Biochemist: A tryptophan stands out at this site, on a helical stretch rich in methionines and acidic residues. The target is a Synechococcaceae protein containing a co-chaperone DjlA N-terminal domain, and the binder is a nanobody, numbered sequentially.

Target: MITYEELTSEQRHLYLQALVAVARADGAIDEAETAFLADIAVGCGVDEATLAGLLKGEAIDPSQFPPLRGEVGALILRDAAAMAVINNDFTEGEEALIKAMGSALGFAADEVEEFLNWGFMGMQWQKMAVRLIEQYA

Starting nanobody: DVQLQASGGGSVQAGGSLRLSCVASQNISDDNMMGWYRQVPGSQRERVALIMNDLTYYAGSVEGRFTISRDNAKNSIYLQMNNLKPEDSAVYYCRASVDPSYWGQGTQVTVSS

Co-folded model of the target and the binder:
Amino acid sequence: MITYEELTSEQRHLYLQALVAVARADGAIDEAETAFLADIAVGCGVDEATLAGLLKGEAIDPSQFPPLRGEVGALILRDAAAMAVINNDFTEGEEALIKAMGSALGFAADEVEEFLNWGFMGMQWQKMAVRLIEQYA
Amino acid sequence: DVQLQASGGGSVQAGGSLRLSCVASQNISDDNMMGWYRQVPGSQRERVALIMNDLTYYAGSVEGRFTISRDNAKNSIYLQMNNLKPEDSAVYYCRASVDPSYWGQGTQVTVSS
């Protein structure tokens, strides 16, 4: 599986732009989302000034993503879905944004649906963990 | 290439129940995502329920009323629909990640007030 270390600098920047766009899709970005983005930026070798610029700047229009169908585009869509579920609140706005990004990246709607469904099942996995603990309350 | 055939639709009064069936042409592994979608004319298909292994997902509008289940011996998934409402009226489709572009004909559900 492709890793962050295998992305070009341009691809790492685009990857972060995608995640920031999803994090901002429902309005204000929260501390959990900010911490997650900061950790990813470190892993990608993107400095704090660059990340701060992305967080304060105009969000990327999803239609402007370049064609990247393949492992890089798949990584972007998978982690965009992961960002969307971070607060157990996968919204219609986030879903629409991920669909638009997937189309621009060159994925068919049915292919993008697989990444969205993975995200929804991830939410169920997290809810199951909560219930496992609560049964001992 | 896996073919899926949905059936069990029909007309029912609000508050009623229906059970939809989806039969696959061959065995589909439990770790393959399967699910039910629905479509009202003029709208995009809506995700209703998903199943993979022991995990299930339901759209908020149907949670608590609908139950998805799997019977591997029959290569089938089901959707038990209880306490049906007029807004549940749609053509229902089943789908599997093994062949994600295959939708089939679907089965019509009509719920009258």
């Amino acid at each position: 599986m492709i890793t962050y270390e295998e992305l070009t600098s341009e691809q790492r920047h685009l990857y972060l732009q995608a995640l920031v766009a999803v994090a901002r899709a429902d309005g204000a970005i929260d501390e959990a989302e900010t911490a997650f983005l900061a950790d990813i930026a470190v892993g990608c070798g993107v400095d704090e000034a660059t990340l701060a610029g992305l967080l304060k700047g105009e969000a990327i229009d999803p239609s402007q993503f370049p064609p990247l169908r393949g492992e890089v585009g798949a990584l972007i869509l998978r982690d965009a879905a992961a960002m969307a579920v971070i607060n157990n609140d996968f919204t219609e706005g986030e879903e629409a944004l991920i669909k638009a990004m997937g189309s621009a990246l060159g994925f068919a709607a049915d292919e993008v649906e697989e990444f969205l469904n993975w995200g929804f099942m991830g939410m169920q996995w997290q809810k199951m963990a909560v219930r496992l603990i609560e049964q001992y309350a | 290439d896996v073919q899926l055939q949905a059936s069990g639709g029909g007309s029912v009064q609000a508050g009623g129940s229906l059970r939809l069936s989806c039969v696959a042409s061959q065995n589909i592994s439990d770790d393959n995502m399967m699910g039910w979608y629905r479509q009202v004319p003029g709208s995009q298909r809506e995700r209703v329920a998903l199943i993979m292994n022991d995990l299930t997902y339901y759209a908020g509008s149907v949670e608590g009323r609908f139950t998805i289940s799997r019977d591997n011996a029959k290569n089938s998934i089901y959707l038990q629909m209880n306490n049906l409402k007029p807004e549940d009226s749609a053509v229902y489709y089943c789908r599997a990640s093994v062949d994600p572009s295959y939708w089939g004909q679907g089965t019509q559900v009509t719920v009258s007030s």

How do they meet?

Structural biologist: Every structure and outcome here is computed, and none rests on a binding measurement. The nanobody's CDR3 and framework Y37, R47 and W103 engage an acidic patch: the target's E95, D110, E113 and E114. CDR1 and CDR2 cover the target's N117, F120, M121, Q124, M128 and that tryptophan, W125. This design is our reference until a variant beats it.

Biochemist: What happens with M33I in CDR1, L50N and L55Q in CDR2, and S97I in CDR3?

Structural biologist: That variant is predicted to bind far more weakly, with no reliable pose. In the reference, both leucines lie against the target's M121, and S97 hydrogen-bonds to its E114. Polar amides may suit the greasy methionine poorly, but four swaps share the blame.

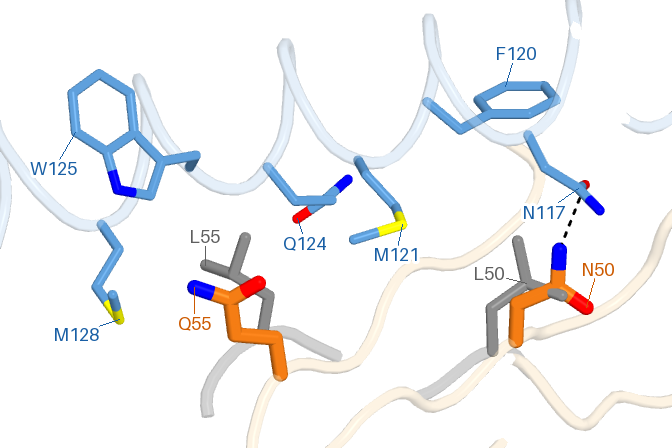
L55Q and L50N near the target's N117, M121 and W125, with old side chains gray, new ones orange and target residues blue. The close-ups each come from a single predicted structure, whose polar contacts are dashed; a bond that most other predictions lack is treated as absent in the text.

Biochemist: And L55Y with R95G in CDR3?

Structural biologist: It scores far below the reference, and its placement is uncertain. Glycine cannot replace R95's salt bridge to the target's E114 or its hydrogen bond to the D110 backbone. Tyrosine might also crowd the target's W125.

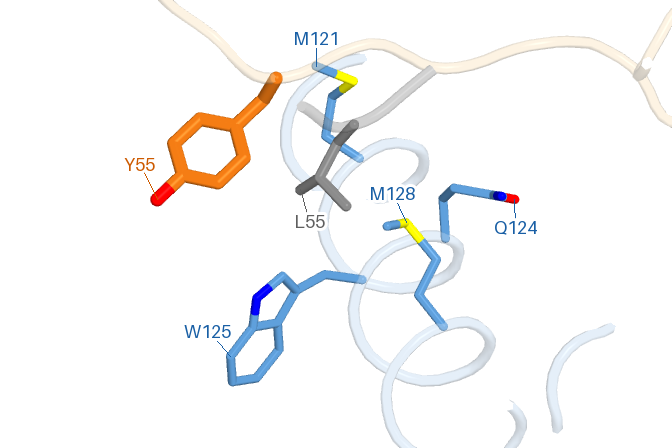
L55Y beside the target's M121, Q124, W125 and M128.

Biochemist: How about T56L in CDR2 and P100I in CDR3?

Structural biologist: They are predicted to be harmless, with no real gain. Position 56 only grazes the target either way. P100's contact with the target's E114 goes, while the binder's S101 settles against D110, so the proline seems dispensable. The reference stays.

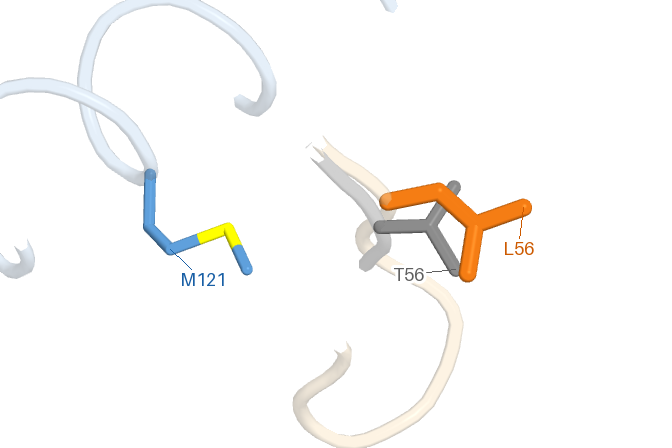
T56L near the target's M121.

Biochemist: What about S97D and P100G?

Structural biologist: This variant comes out ahead in the prediction and becomes the reference. D97 trades serine's hydrogen bond for a like charge beside the target's E114, normally unfavorable. But R95 moves its salt bridge from E114 to D110, S101 meets D110, and L55 gains the target's Q124. Perhaps glycine's flexibility lets the loop resettle.

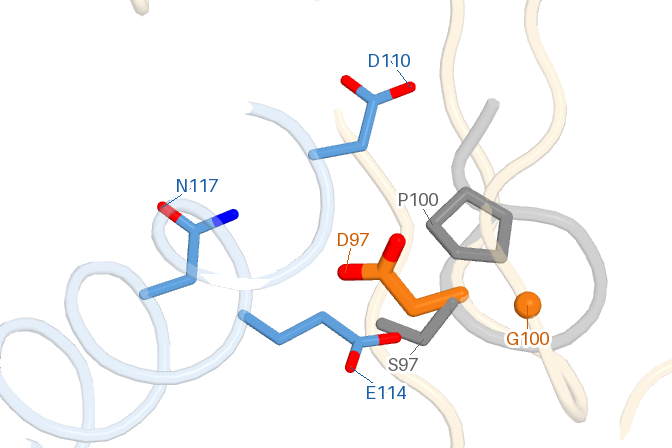
S97D and P100G with the target's D110, E114 and N117.

Biochemist: And I51V with L55T, both in CDR2?

Structural biologist: The pair is predicted to destabilize the complex. Position 51 remains peripheral. L55 spans the target's M121, Q124, W125 and M128, whereas the shorter threonine reaches only M121, so lost hydrophobic contact is the likely cost.

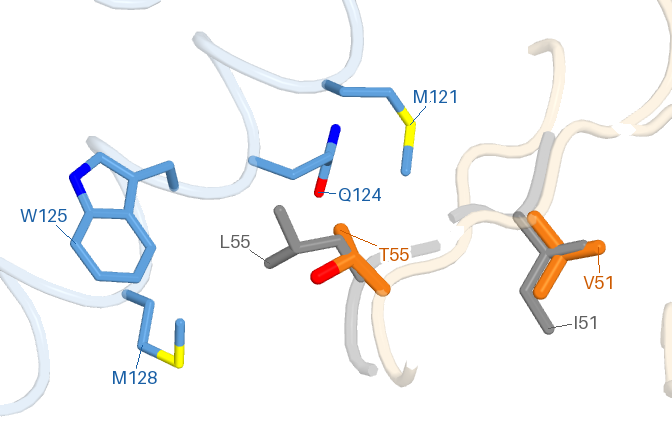
L55T and I51V by the target's M121, Q124, W125 and M128.

Biochemist: What of N32V and M33I in CDR1, M52Q in CDR2 and D99N in CDR3?

Structural biologist: Together they are predicted to bind more tightly, and all four carry forward. I33 and Q52 keep the methionines' contacts, both resting on the target's M121, and position 32 stays out of contact. D97 gains a hydrogen bond to the target's N117. N99 brushes E114, and shedding a negative charge there may help, though no swap is isolated.

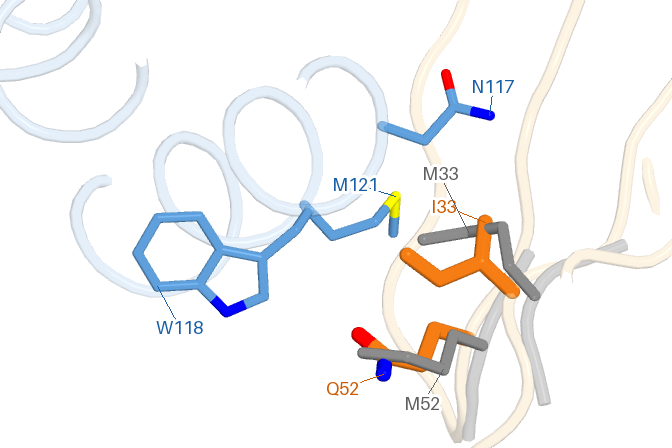
M33I and M52Q against the target's N117, W118 and M121.

Biochemist: Suppose CDR2 takes L55R and Y57L.

Structural biologist: That scores below the reference. R55 still lies on the target's W125 and M128 and adds a hydrogen bond to the M121 backbone, but loses Q124. L57 meets the target's F120 and Q124, as tyrosine does. A charge on a greasy surface, or the missing ring, could be responsible.

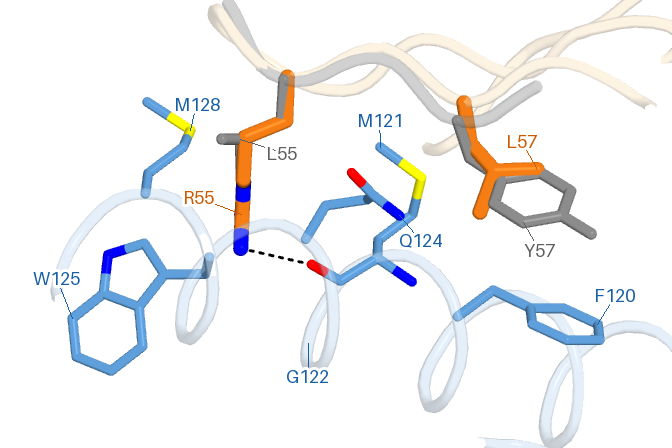
L55R and Y57L near the target's F120, M121, Q124, W125 and M128.

Biochemist: And I51R with N99E?

Structural biologist: The prediction is essentially level, so neither is kept. Before and after, position 51 only skims the target's M121, and 99 its E114. Such marginal positions apparently tolerate charge, which weakens the charge argument for D99N.

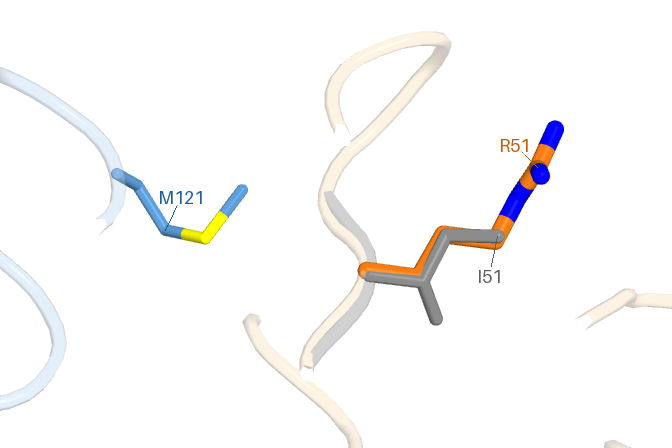
I51R near the target's M121.

Biochemist: What do V98I and S101N do in CDR3?

Structural biologist: They are predicted to stabilize the complex, giving a new reference. Position 98 stays marginal, and N101 gives up serine's contact with the target's D110. However, the neighboring Y102 now lies against D110 and E114, hydrogen-bonding to the latter. The benefit is probably indirect, through the loop's shape.

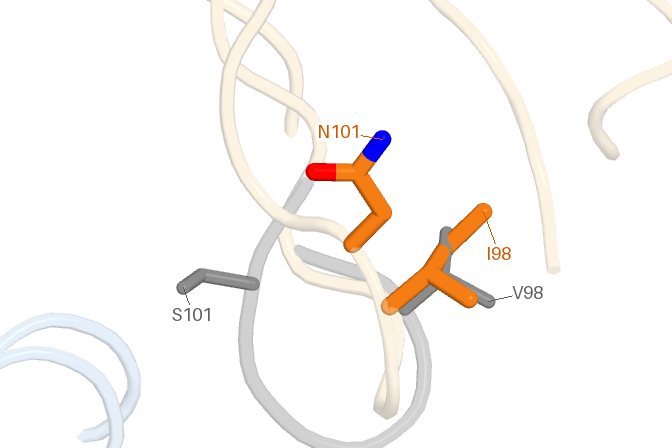
S101N and V98I, with the old binder overlaid on the new pose and no target residue near enough to draw.

Biochemist: How do Y57W and D97Y fare?

Structural biologist: They come out far behind in the prediction. W57 retains the target's F120 and Q124. Y97 touches its E111 and E114 but lacks the hydrogen bond to N117. Although N101 picks up D110, R95 loses its salt bridge there, and Y102 loses both D110 and its hydrogen bond to E114. Bulk at 97 may disrupt this network, though W57 could contribute.

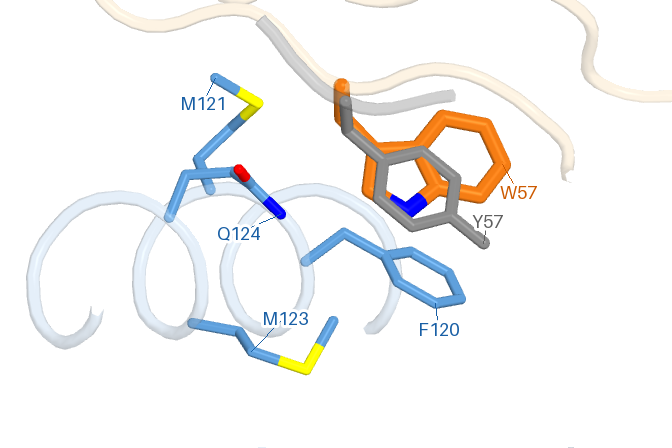
Y57W beside the target's F120, M121, M123 and Q124.

Biochemist: And Y57L with R95N?

Structural biologist: The combination is predicted to be very harmful, and no dependable pose emerges. Short, neutral asparagine cannot form R95's salt bridge to the target's D110. Since the earlier variant containing Y57L kept its pose, suspicion falls mainly on R95N.

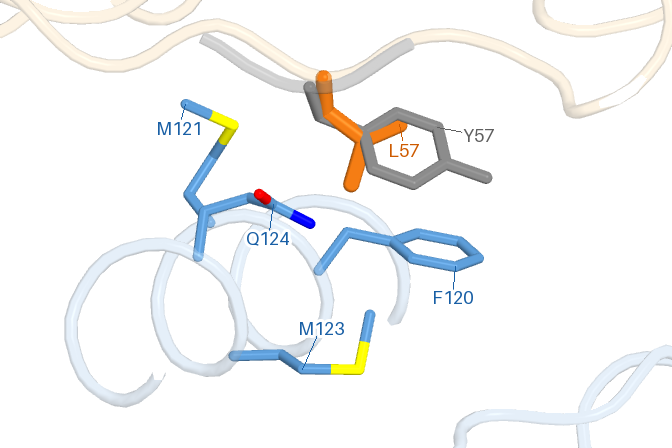
Y57L with the target's F120, M121, M123 and Q124.

Biochemist: What about L50V, Q52V, D97S and Y102N?

Structural biologist: Much weaker binding is predicted, without a trustworthy arrangement. All four side chains shrink. That could loosen the cover L50 and Q52 give the target's M121, and endanger the hydrogen bonds from D97 to N117 and Y102 to E114.

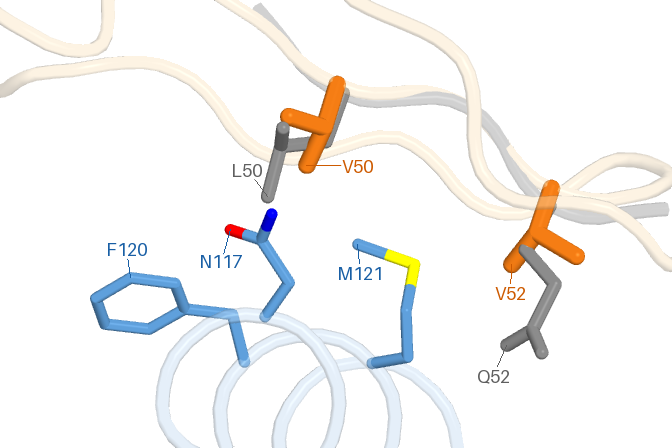
L50V and Q52V near the target's N117, F120 and M121.

Biochemist: And I33F with Y57I?

Structural biologist: This variant scores far below the reference, and its position is unresolved. A rigid ring may not fit where I33 meets the target's N117 and M121, while isoleucine removes the aromatic face against its F120.

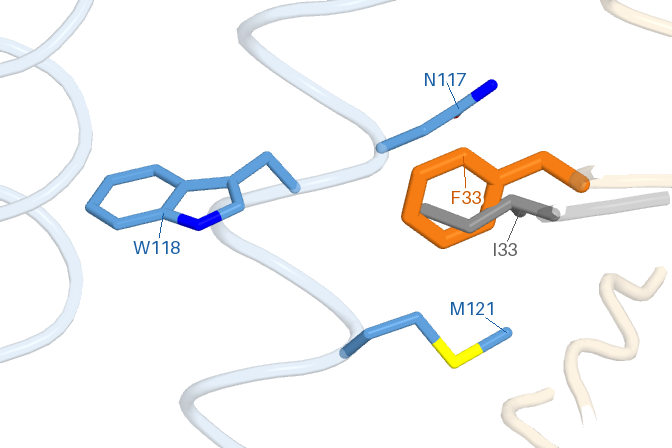
I33F by the target's N117, W118 and M121.

Biochemist: How about T56Y, Y57I, R95N and Y102R?

Structural biologist: They are predicted to destabilize the complex greatly, leaving no convincing pose. T56 is peripheral, but the other swaps replace Y57 on the target's F120, and R95 and Y102 on its D110. An arginine at 102, despite nearby acids, does not rescue the combination.

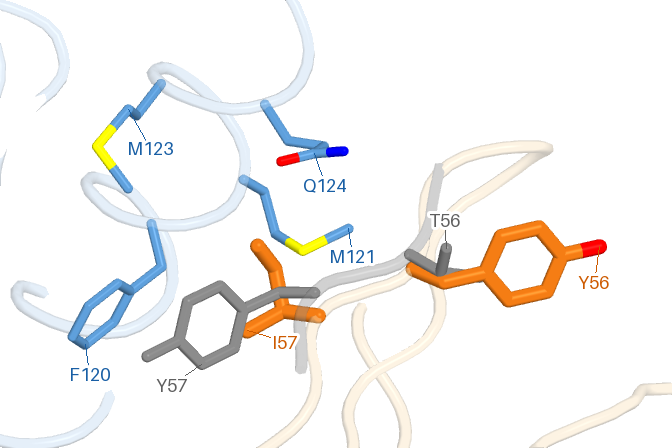
Y57I and T56Y near the target's F120, M121, M123 and Q124.

Biochemist: And Q52M with I98D?

Structural biologist: The variant comes out behind in the prediction. M52 touches the target's M121 just as glutamine does. D98 makes no lasting contact, and Y102 loses the target's D110 and E114, which N101 touches instead. Repulsion from the acidic patch may rearrange the loop.

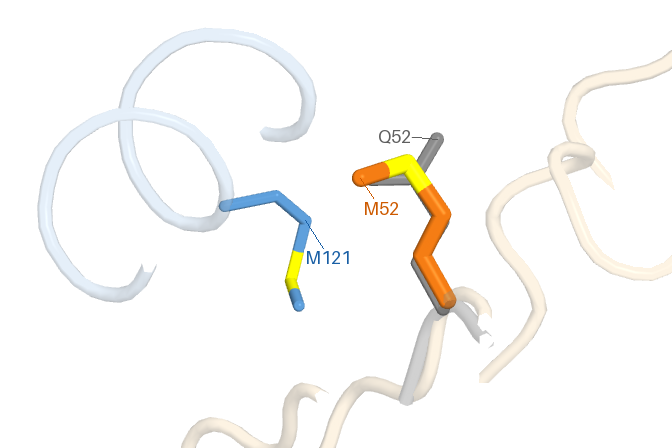
Q52M against the target's M121.

Biochemist: Which design is best overall?

Structural biologist: The one carrying N32V, M33I, M52Q, S97D, V98I, D99N, P100G and S101N. It scores far above the start, with a confidently predicted interface.

Final nanobody: DVQLQASGGGSVQAGGSLRLSCVASQNISDDVIMGWYRQVPGSQRERVALIQNDLTYYAGSVEGRFTISRDNAKNSIYLQMNNLKPEDSAVYYCRADINGNYWGQGTQVTVSS

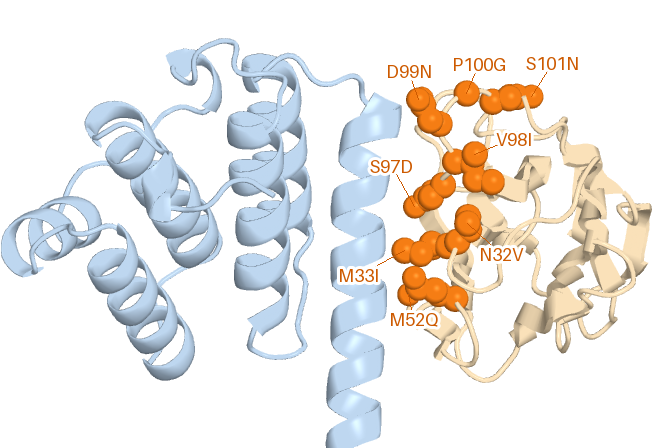
The whole final complex, with the target pale blue, the binder pale orange and changed side chains as orange spheres.

Biochemist: So what does this target want?

Structural biologist: Against its acidic patch, the predictions favor arginine at binder position 95, supported by Y102, with a small polar residue such as D97 reaching the target's N117. Framework Y37, R47 and W103 supply hydrogen bonds, and R47 salt bridges, though none is varied. Around the target's M121, they favor aliphatic side chains at 33 and 50, then leucine at 55 for W125 and M128, and tyrosine at 57 for F120. They argue against replacing R95, L55 or Y57, adding rings at 33 or 97, or putting an acid at 98, with the caution that every swap comes in combination.